User: Which surface of the target does this antibody Fv cover? The target is a glutaredoxin domain-containing protein from Bacteroidota.

Target sequence: MPQLELYGTDWCTKSSALRNYMQSKWIIFKDFNVEKDEAAADRVRALYDGKLKFPTVKYGEQFLKNPNFKELNEFLKQHGIGE

Starting design: VH: QVQLVQSGAEVKKPGSSVKVSCKASGGSDDNDIISWVRQAPGQGLEWMGWIDPDNDLTNYAQKFQGRVIITADESSNTAYMELNSLKSEDTAVYYCAKKRNNIDIEDETDFHNALLIWGQGTMVTVSS VL: DIVLTQTPLSLPVSLGDQASISCRSSQSLLNSDGNTFFHWYLQKPGQSPKLLIYKVSNRLSGVPDRFSGSGSGTDFTLKISRVEAEDLGVYFCSQSYDADTITFGAGTKLELK

In silico complex, binder last:
């Protein structure tokens, strides 16, 4: 079973908004800091032709580039995650 | 190149409210975080808060909590700052400013969260 | 809130002088990821503030190399090697340590003697 993954930074407001939103909904996810974790950064670069773009939300082979809460909720629903 | 264009100067009486607009033009389709900063005459810069228009999230400096309301209209790329219960000490130039959108940056060394783009400022005068 | 203390508040100079402006933070600005989100802005008379240097020492494109930023942790310095007339104005240090809040120093007015 894949896990929900967030790729971001501690200083990025968009990253923090997604992190706080998912935590407030009791959604289980892995939180990767792309500036502290080079392997996580490389996984993101593989999604974007070598470019480091964040925040990125990933589940298995599917991912979202810089989603808002509506897009995130649709993604979570599509994968049966959370409520 | 993105520009932030603000509404014109205002003269207000104590106890009233003011609403300043900030329109992004010439730029990206993405709605970026917009911050509001004010400067009283001869004084320094004072951060008031920010809005994330995509998520209608706001964060206010403690000093302005309860008096400031920051909103945005995503369809017009316009943010608004409303300051209520005006006093003479609220006389200031009010700026909107924004960070560079990190998703559009090609060079990883350019990632930062400094306020890069500033509006021209809106003078608000509160006089009795 | 993180407090930034600038010194001096007024810095009279002659053109061609070297200028040095200090800014001290009430707490370390070094993030756990190795970033230090500390910045310098210049506000010329009648203009909006403009970003000069981001993340301690990175000059924004178009900023002359006579401007240099340095420092770490709590102590930061902006230097101008040879002051020119277009450098006059008010310099503000700023921090954006976390995603949520921003604070500024009180400003340093660089002015002719």
């Amino acid at each position: 079973m894949p896990q929900l993954e967030l790729y971001g930074t501690d200083w990025c407001t968009k990253s923090s908004a997604l992190r706080n939103y998912m935590q407030s909904k009791w959604i289980i996810f892995k939180d990767f800091n792309v500036e502290k974790d080079e392997a996580a950064a490389d996984r993101v670069r593989a999604l974007y032709d070598g470019k480091l773009k964040f925040p990125t939300v990933k589940y298995g082979e599917q991912f979202l580039k810089n989603p808002n809460f509506k897009e995130l909720n649709e993604f979570l629903k599509q994968h049966g995650i959370g409520e | 190149q993105v520009q932030l264009v603000q509404s014109g100067a205002e003269v207000k009486k104590p106890g009233s409210s003011v609403k300043v607009s900030c329109k992004a033009s010439g730029g990206s389709d993405d709605n970026d975080i917009i911050s509001w900063v004010r400067q009283a005459p001869g004084q320094g810069l004072e951060w008031m808060g920010w809005i994330d228009p995509d998520n209608d999230l706001t964060n206010y400096a403690q000093k302005f909590q309860g008096r400031v309301i920051i909103t945005a209209d995503e369809s017009s790329n316009t943010a608004y700052m409303e300051l209520n219960s005006l006093k003479s000490e609220d006389t200031a130039v009010y700026y909107c400013a924004k960070k560079r959108n990190n998703i559009d940056i090609e060079d990883e060394t350019d990632f930062h969260n400094a306020l890069l783009i500033w509006g021209q400022g809106t003078m608000v005068t509160v006089s009795s | 809130d993180i407090v930034l203390t600038q010194t001096p508040l007024s810095l009279p100079v002659s053109l061609g002088d070297q200028a040095s402006i200090s800014c001290r933070s009430s707490q370390s600005l070094l993030n756990s990821d190795g970033n230090t989100f500390f910045h310098w802005y210049l506000q010329k008379p009648g203009q909006s503030p403009k970003l000069l240097i981001y993340k301690v020492s990175n000059r924004l494109s178009g900023v002359p190399d006579r401007f240099s930023g340095s420092g770490s942790g709590t102590d930061f310095t902006l230097k101008i090697s040879r002051v020119e007339a277009e450098d006059l104005g008010v310099y503000f240090c700023s921090q954006s340590y976390d995603a949520d809040t921003i604070t500024f120093g009180a400003g340093t007015k660089l002015e002719l003697k």

Reply: It covers an exposed loop tryptophan, target W11, the neighbouring helical residues T13 and K14, and a rim mixing hydrophobic L52, F54 and F69 with charged E35, K36, R45 and K53. All structures and outcomes here are computational predictions, not laboratory measurements. Binder residues are marked HC (heavy chain) or LC (light chain) and numbered sequentially along each chain.

User: How does the trial of HC D52N with LC A99E fare?

Reply: It is predicted to be strongly deleterious. HC D52 forms a salt bridge with target K14, which an amide cannot preserve, and LC A99 sits against target W11, where a carboxylate may be costly to bury. Either could be responsible, and the variant has no reliable pose to inspect.

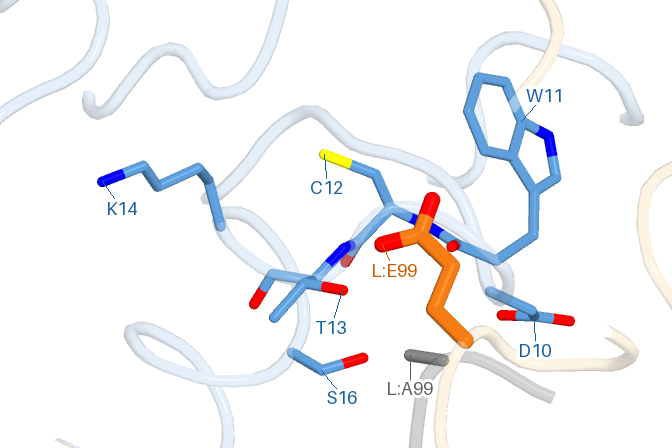
LC A99E overlaid on the earlier pose near target W11 and T13, with the old side chain gray, the new one orange and target residues blue. In every panel, a dashed line is a polar contact in that particular model; the text counts only contacts that most of the models share.

User: What about HC K99H with LC D33Y?

Reply: That ranks far lower than the start. HC K99 hydrogen bonds to target T13, which a shorter histidine may not reach. LC D33 lies near target D10, E35 and K36, where tyrosine removes a like charge but adds bulk. The new placement is uncertain, and the effects cannot be separated.

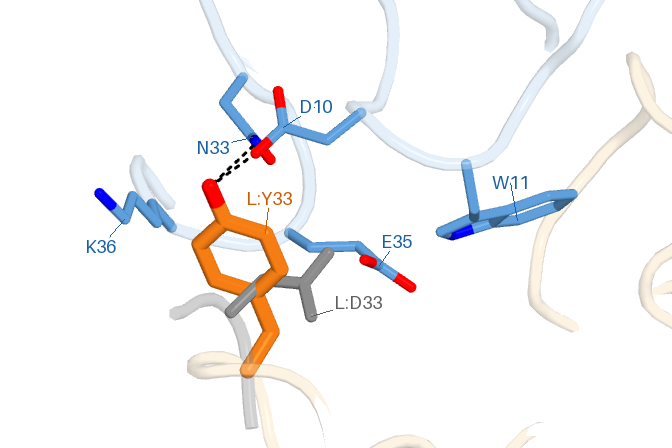
LC D33Y beside target D10, E35 and K36.

User: And HC F111W/N113G?

Reply: Predicted affinity is lower. Both original CDR-H3 residues touch target W11, and HC F111 also meets target L52 and F54. A larger ring could crowd this patch while glycine loosens the loop, though no dependable pose confirms either idea.

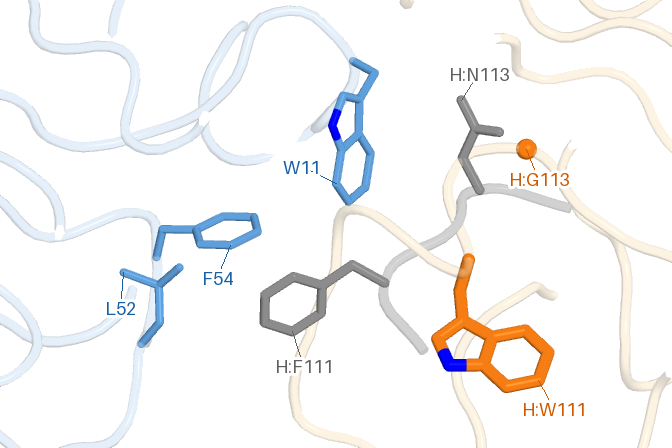
HC F111W/N113G overlaid on the earlier pose, with target W11, L52 and F54.

User: What does HC I103L/H112S do?

Reply: It is predicted to be neutral and is not kept. HC I103 touches target K53, K65 and N66, whereas leucine retains only N66. HC H112 merely grazes target W11, so serine gives up little. Elsewhere, HC N31 and R100 gain hydrogen bonds to target K14 and F54, perhaps offsetting lost polar links to target T13, R45 and K51.

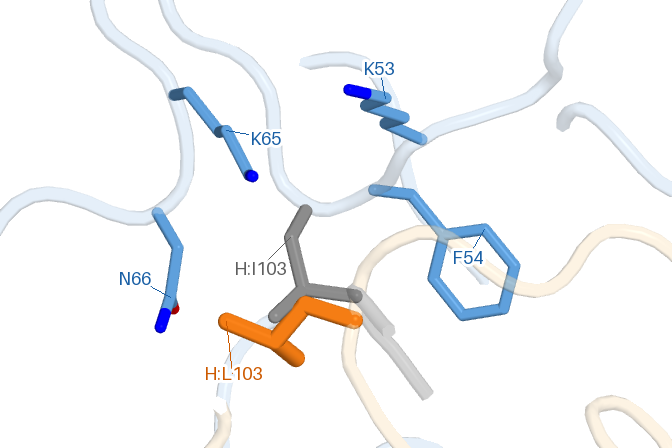
HC I103L with target K53, F54, K65 and N66.

User: How about HC N55Q/E108K?

Reply: It scores below the start. HC N55 hydrogen bonds to the backbone of target F69, a geometry that a longer amide may spoil. HC E108 pairs with target R45, so lysine could turn attraction into repulsion. Both are inferences, since the variant cannot be placed with confidence.

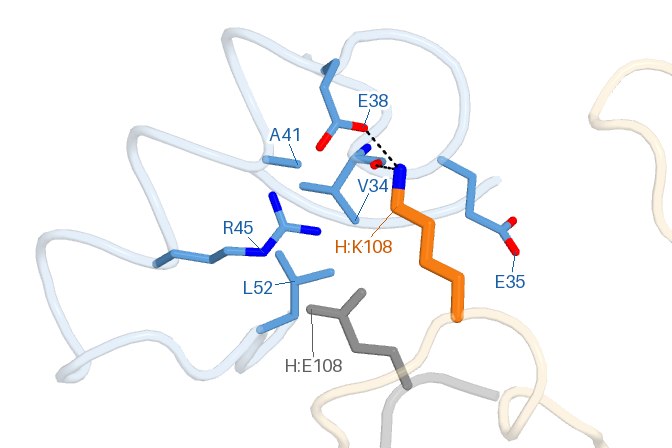
HC E108K with target E35, E38, R45 and L52.

User: And HC N55G alone?

Reply: It is predicted to diminish binding sharply, leaving no trustworthy pose. Glycine removes the side chain that rests against target N68 and F69 and bonds to the latter's backbone. It may also make CDR-H2 more flexible. This isolated change suggests the asparagine is an anchor.

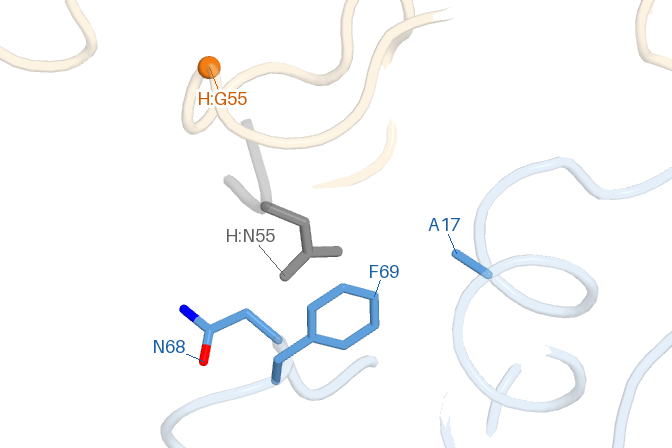
HC N55G overlaid on the earlier pose near target N68 and F69.

User: What happens with LC A99V?

Reply: It ranks about level, so alanine stays. Valine keeps the contact with target W11 and replaces a backbone hydrogen bond to target T13 with packing, while HC N31 gains a backbone hydrogen bond to target K14. A slightly larger nonpolar group seems to fit without adding anything overall.

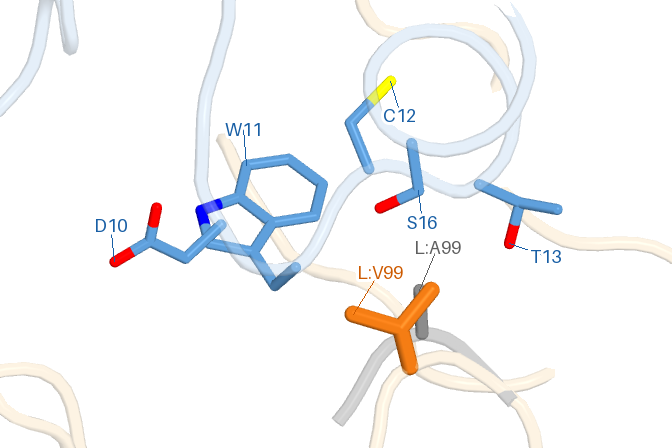
LC A99V next to target W11 and T13.

User: What about HC L57F/F111W?

Reply: Predicted affinity is much lower, and the pose is unresolved. HC L57 leans on target F69, and HC F111 on target W11, L52 and F54, so larger aromatics may overfill these sites. HC F111W again appears in a deleterious pair, which is suggestive but does not isolate it.

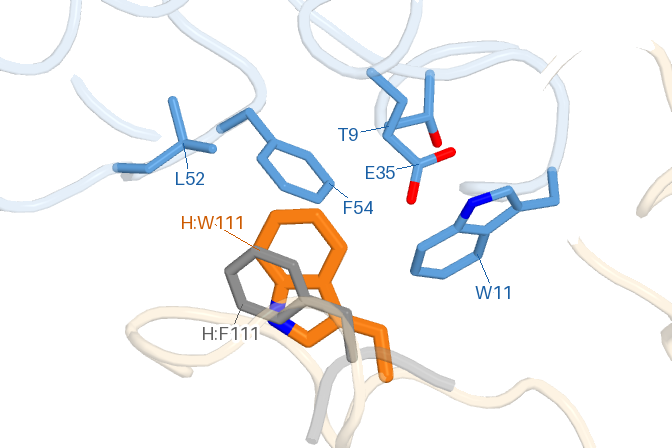
HC F111W with target W11, L52 and F54.

User: And LC N35R?

Reply: It is predicted to be deleterious. LC N35 hydrogen bonds to target E35. Arginine looks like a natural partner for that glutamate, yet no convincing pose emerges. The short amide's fit may matter more here than complementary charge.

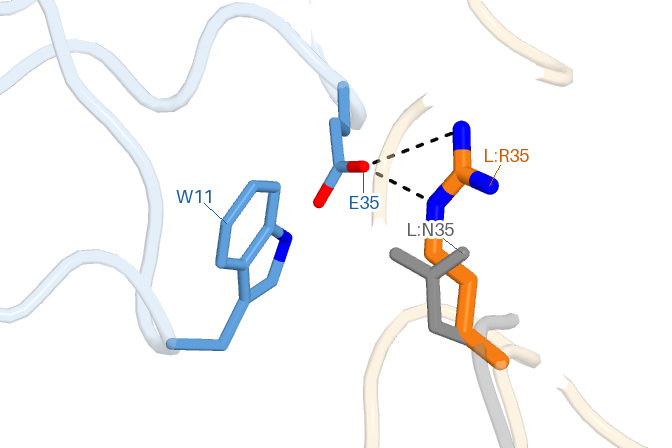
LC N35R near target W11 and E35.

User: How does HC D54W/L57W do?

Reply: It scores far below the start. It removes the carboxylate through which HC D54 pairs with target K14 and replaces the leucine against target F69. Lost attraction and crowding in CDR-H2 are both plausible, but the new contacts are too uncertain to say.

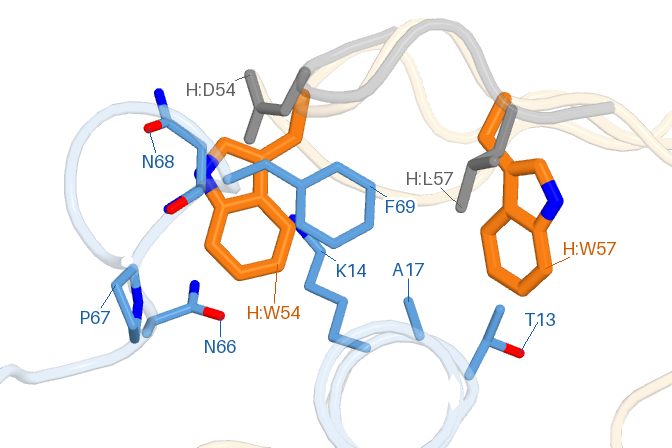
HC D54W/L57W with target K14, N68 and F69.

User: What about LC S32H/F37Y?

Reply: It ranks lower, without a settled pose. LC S32 hydrogen bonds to target K36, and LC F37 lies against target W11. Histidine may be too large to mimic serine, or tyrosine's hydroxyl may be buried without a partner.

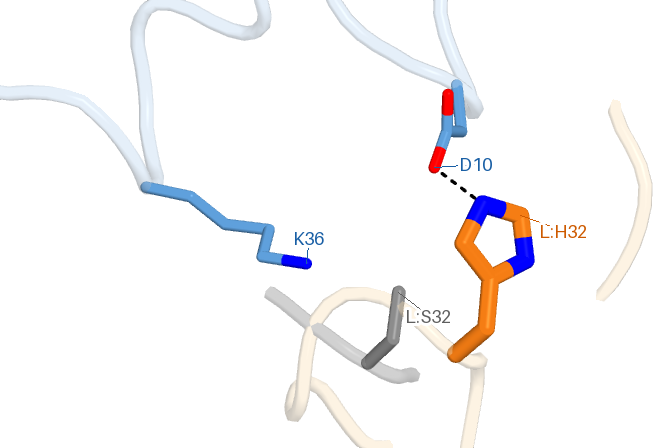
LC S32H beside target D10 and K36.

User: And HC D52E?

Reply: Predicted affinity is essentially unchanged, so the start remains the best design so far. Glutamate preserves both the packing and the salt bridge with target K14, and HC D54 gains contact with target N68. Extra length seems tolerable when the charge stays.

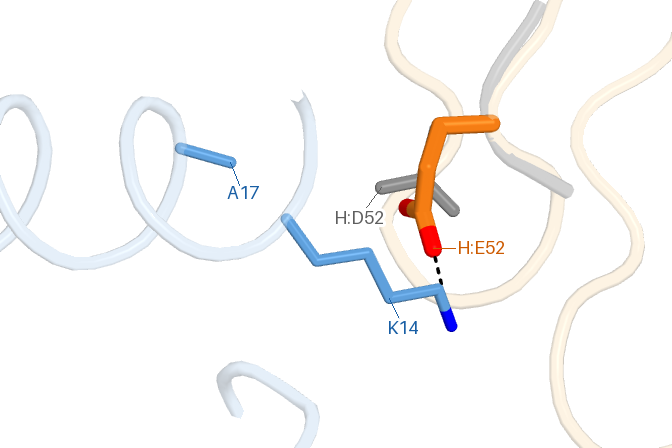
HC D52E with target K14 and A17.

User: What does HC N101E/I103H do?

Reply: It is predicted to boost binding and becomes the best design so far. HC H103 exchanges isoleucine's packing against target K53, K65 and N66 for a hydrogen bond to N66. HC E106 gains a salt bridge with target K53 while losing its packing against target K51. HC position 101 has no stable contact before or after, although negative charge could suit this lysine-rich region. Neither change can take sole credit.

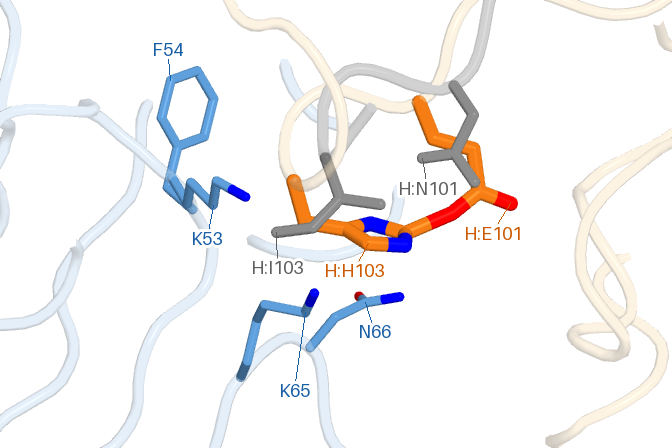
HC N101E/I103H with target K53, K65 and N66.

User: How about HC I33E/E108G on that design?

Reply: It ranks far lower and is dropped. HC I33 covers target T13 and K14, whereas glutamate offers only a hydrogen bond to T13, and LC A99 loses its packing against target W11. HC E108 has no lasting contact in this background, nor does glycine. Lost hydrophobic cover is a likely cause, though glycine could also unsettle CDR-H3.

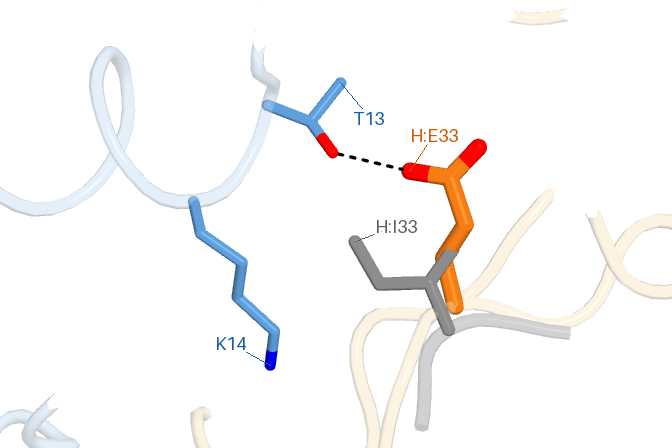
HC I33E beside target T13 and K14.

User: And HC N102W?

Reply: It is predicted to be beneficial and is carried forward. HC N102 has no persistent contact at this stage, while tryptophan lies against target Y48, K53, F54, P55, K65 and N66. Aromatic rings, proline and the aliphatic stems of lysines suit a broad indole, which probably explains the gain.

The pose also shifts, bringing HC H103 against target W11, C12 and F54. In exchange, HC D54 and E106 lose their salt bridges to target K14 and K53, and HC F111 leaves target W11.

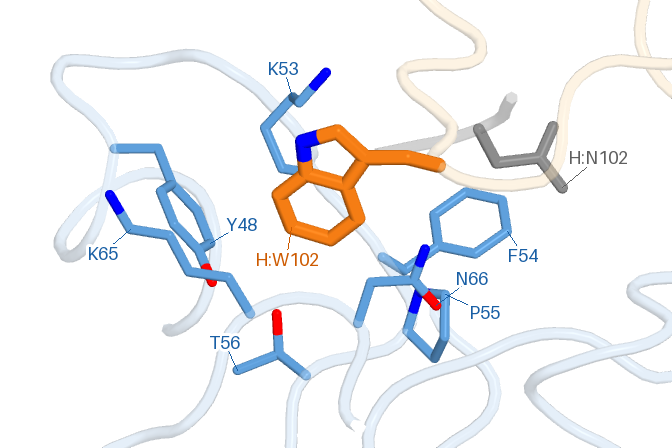
HC N102W with target Y48, K53, F54, P55, K65 and N66.

User: What happens with HC H103L?

Reply: It scores far below the best design so far, so histidine stays. HC H103 nestles against target W11, C12 and F54, with a backbone-to-backbone hydrogen bond to F54. Leucine only brushes the target. HC W102 also loses target Y48, and HC D104 loses target L52 and K53, although some earlier contacts with target K14 and W11 return.

Leucine is tolerated in the earlier HC I103L/H112S trial, but there it replaces isoleucine in a different pose. Histidine appears to support the shifted loop arrangement.

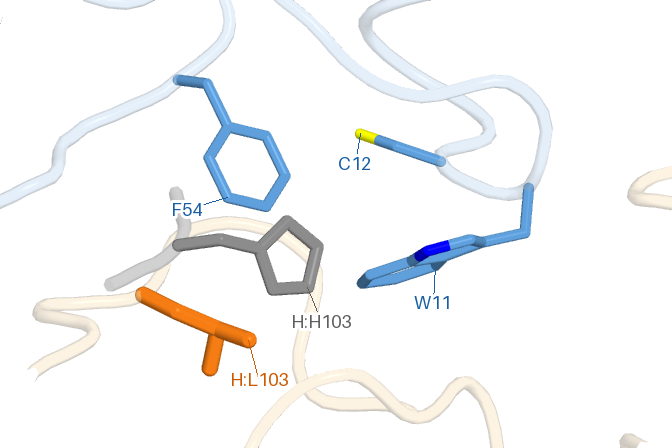
HC H103L with target W11, C12 and F54.

User: What about HC D104N with LC D33E?

Reply: Predicted affinity is higher, and both are kept. LC D33 merely sits near the like charge of target E35. The longer glutamate hydrogen bonds to target N33 and the backbone of target D10, and fits against both as well as target E35 and K36. Those contacts may outweigh repulsion from the nearby acids. HC N104 keeps aspartate's contact with target K53 but not L52, and HC N113 gains contact with target W11. The contacts point toward the LC change, but it is not tested alone.

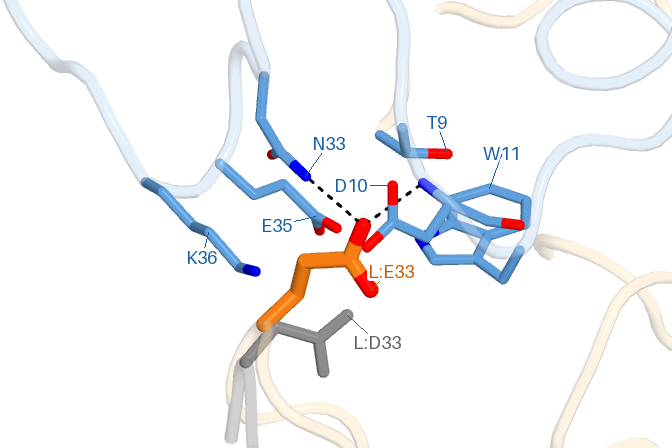
LC D33E with target D10, N33, E35 and K36.

User: And HC E106G with LC S32R?

Reply: It is predicted to diminish binding and is not kept. HC E106 now pairs with target R45 and touches target L52, and glycine does neither. LC R32 gains a salt bridge to target D10 but replaces serine's hydrogen bond to target K36 with a close like charge. HC I105 also loses target W11. Together, the losses seem to outweigh the new ion pair.

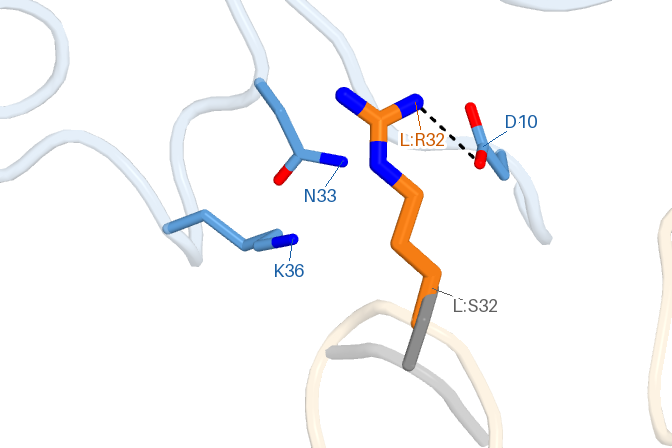
LC S32R near target D10, N33 and K36.

User: Which design is best overall?

Reply: The one carrying HC N101E/N102W/I103H/D104N and LC D33E. It ranks far higher than the start, and its interface is predicted with confidence.

Final design: VH: QVQLVQSGAEVKKPGSSVKVSCKASGGSDDNDIISWVRQAPGQGLEWMGWIDPDNDLTNYAQKFQGRVIITADESSNTAYMELNSLKSEDTAVYYCAKKREWHNIEDETDFHNALLIWGQGTMVTVSS VL: DIVLTQTPLSLPVSLGDQASISCRSSQSLLNSEGNTFFHWYLQKPGQSPKLLIYKVSNRLSGVPDRFSGSGSGTDFTLKISRVEAEDLGVYFCSQSYDADTITFGAGTKLELK

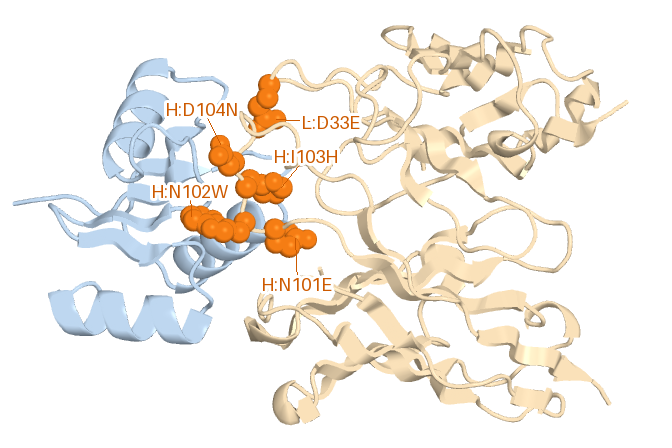
The whole final complex, with the target pale blue, the binder pale orange and side chains that differ from the start as orange spheres.

User: What does this target want from a binder?

Reply: The predictions favor a CDR-H3 fitted around target W11 and F54. That means a broad aromatic at HC 102 reaching target Y48 and P55, histidine at HC 103, a hydrophobic residue at HC 105, and an acid at HC 106 facing target R45. LC F37 and a small nonpolar residue at LC 99 add cover for target W11.

Around target T13 and K14, they favor keeping hydrophobic HC I33 and W50, the hydrogen bond from HC K99, and an acid at HC 52. Near target F69, they favor asparagine at HC 55 and leucine at HC 57. The polar edge at target D10, N33, E35 and K36 suits hydrogen bonding by LC S32, E33 and N35.

The clearest things to avoid are glycine at HC 55, arginine at LC 35, and leucine at HC 103 once HC W102 is present. Paired changes also caution, less directly, against bulkier aromatics at HC 54, 57 and 111, and against charges at the nonpolar contacts of HC 33 and LC 99.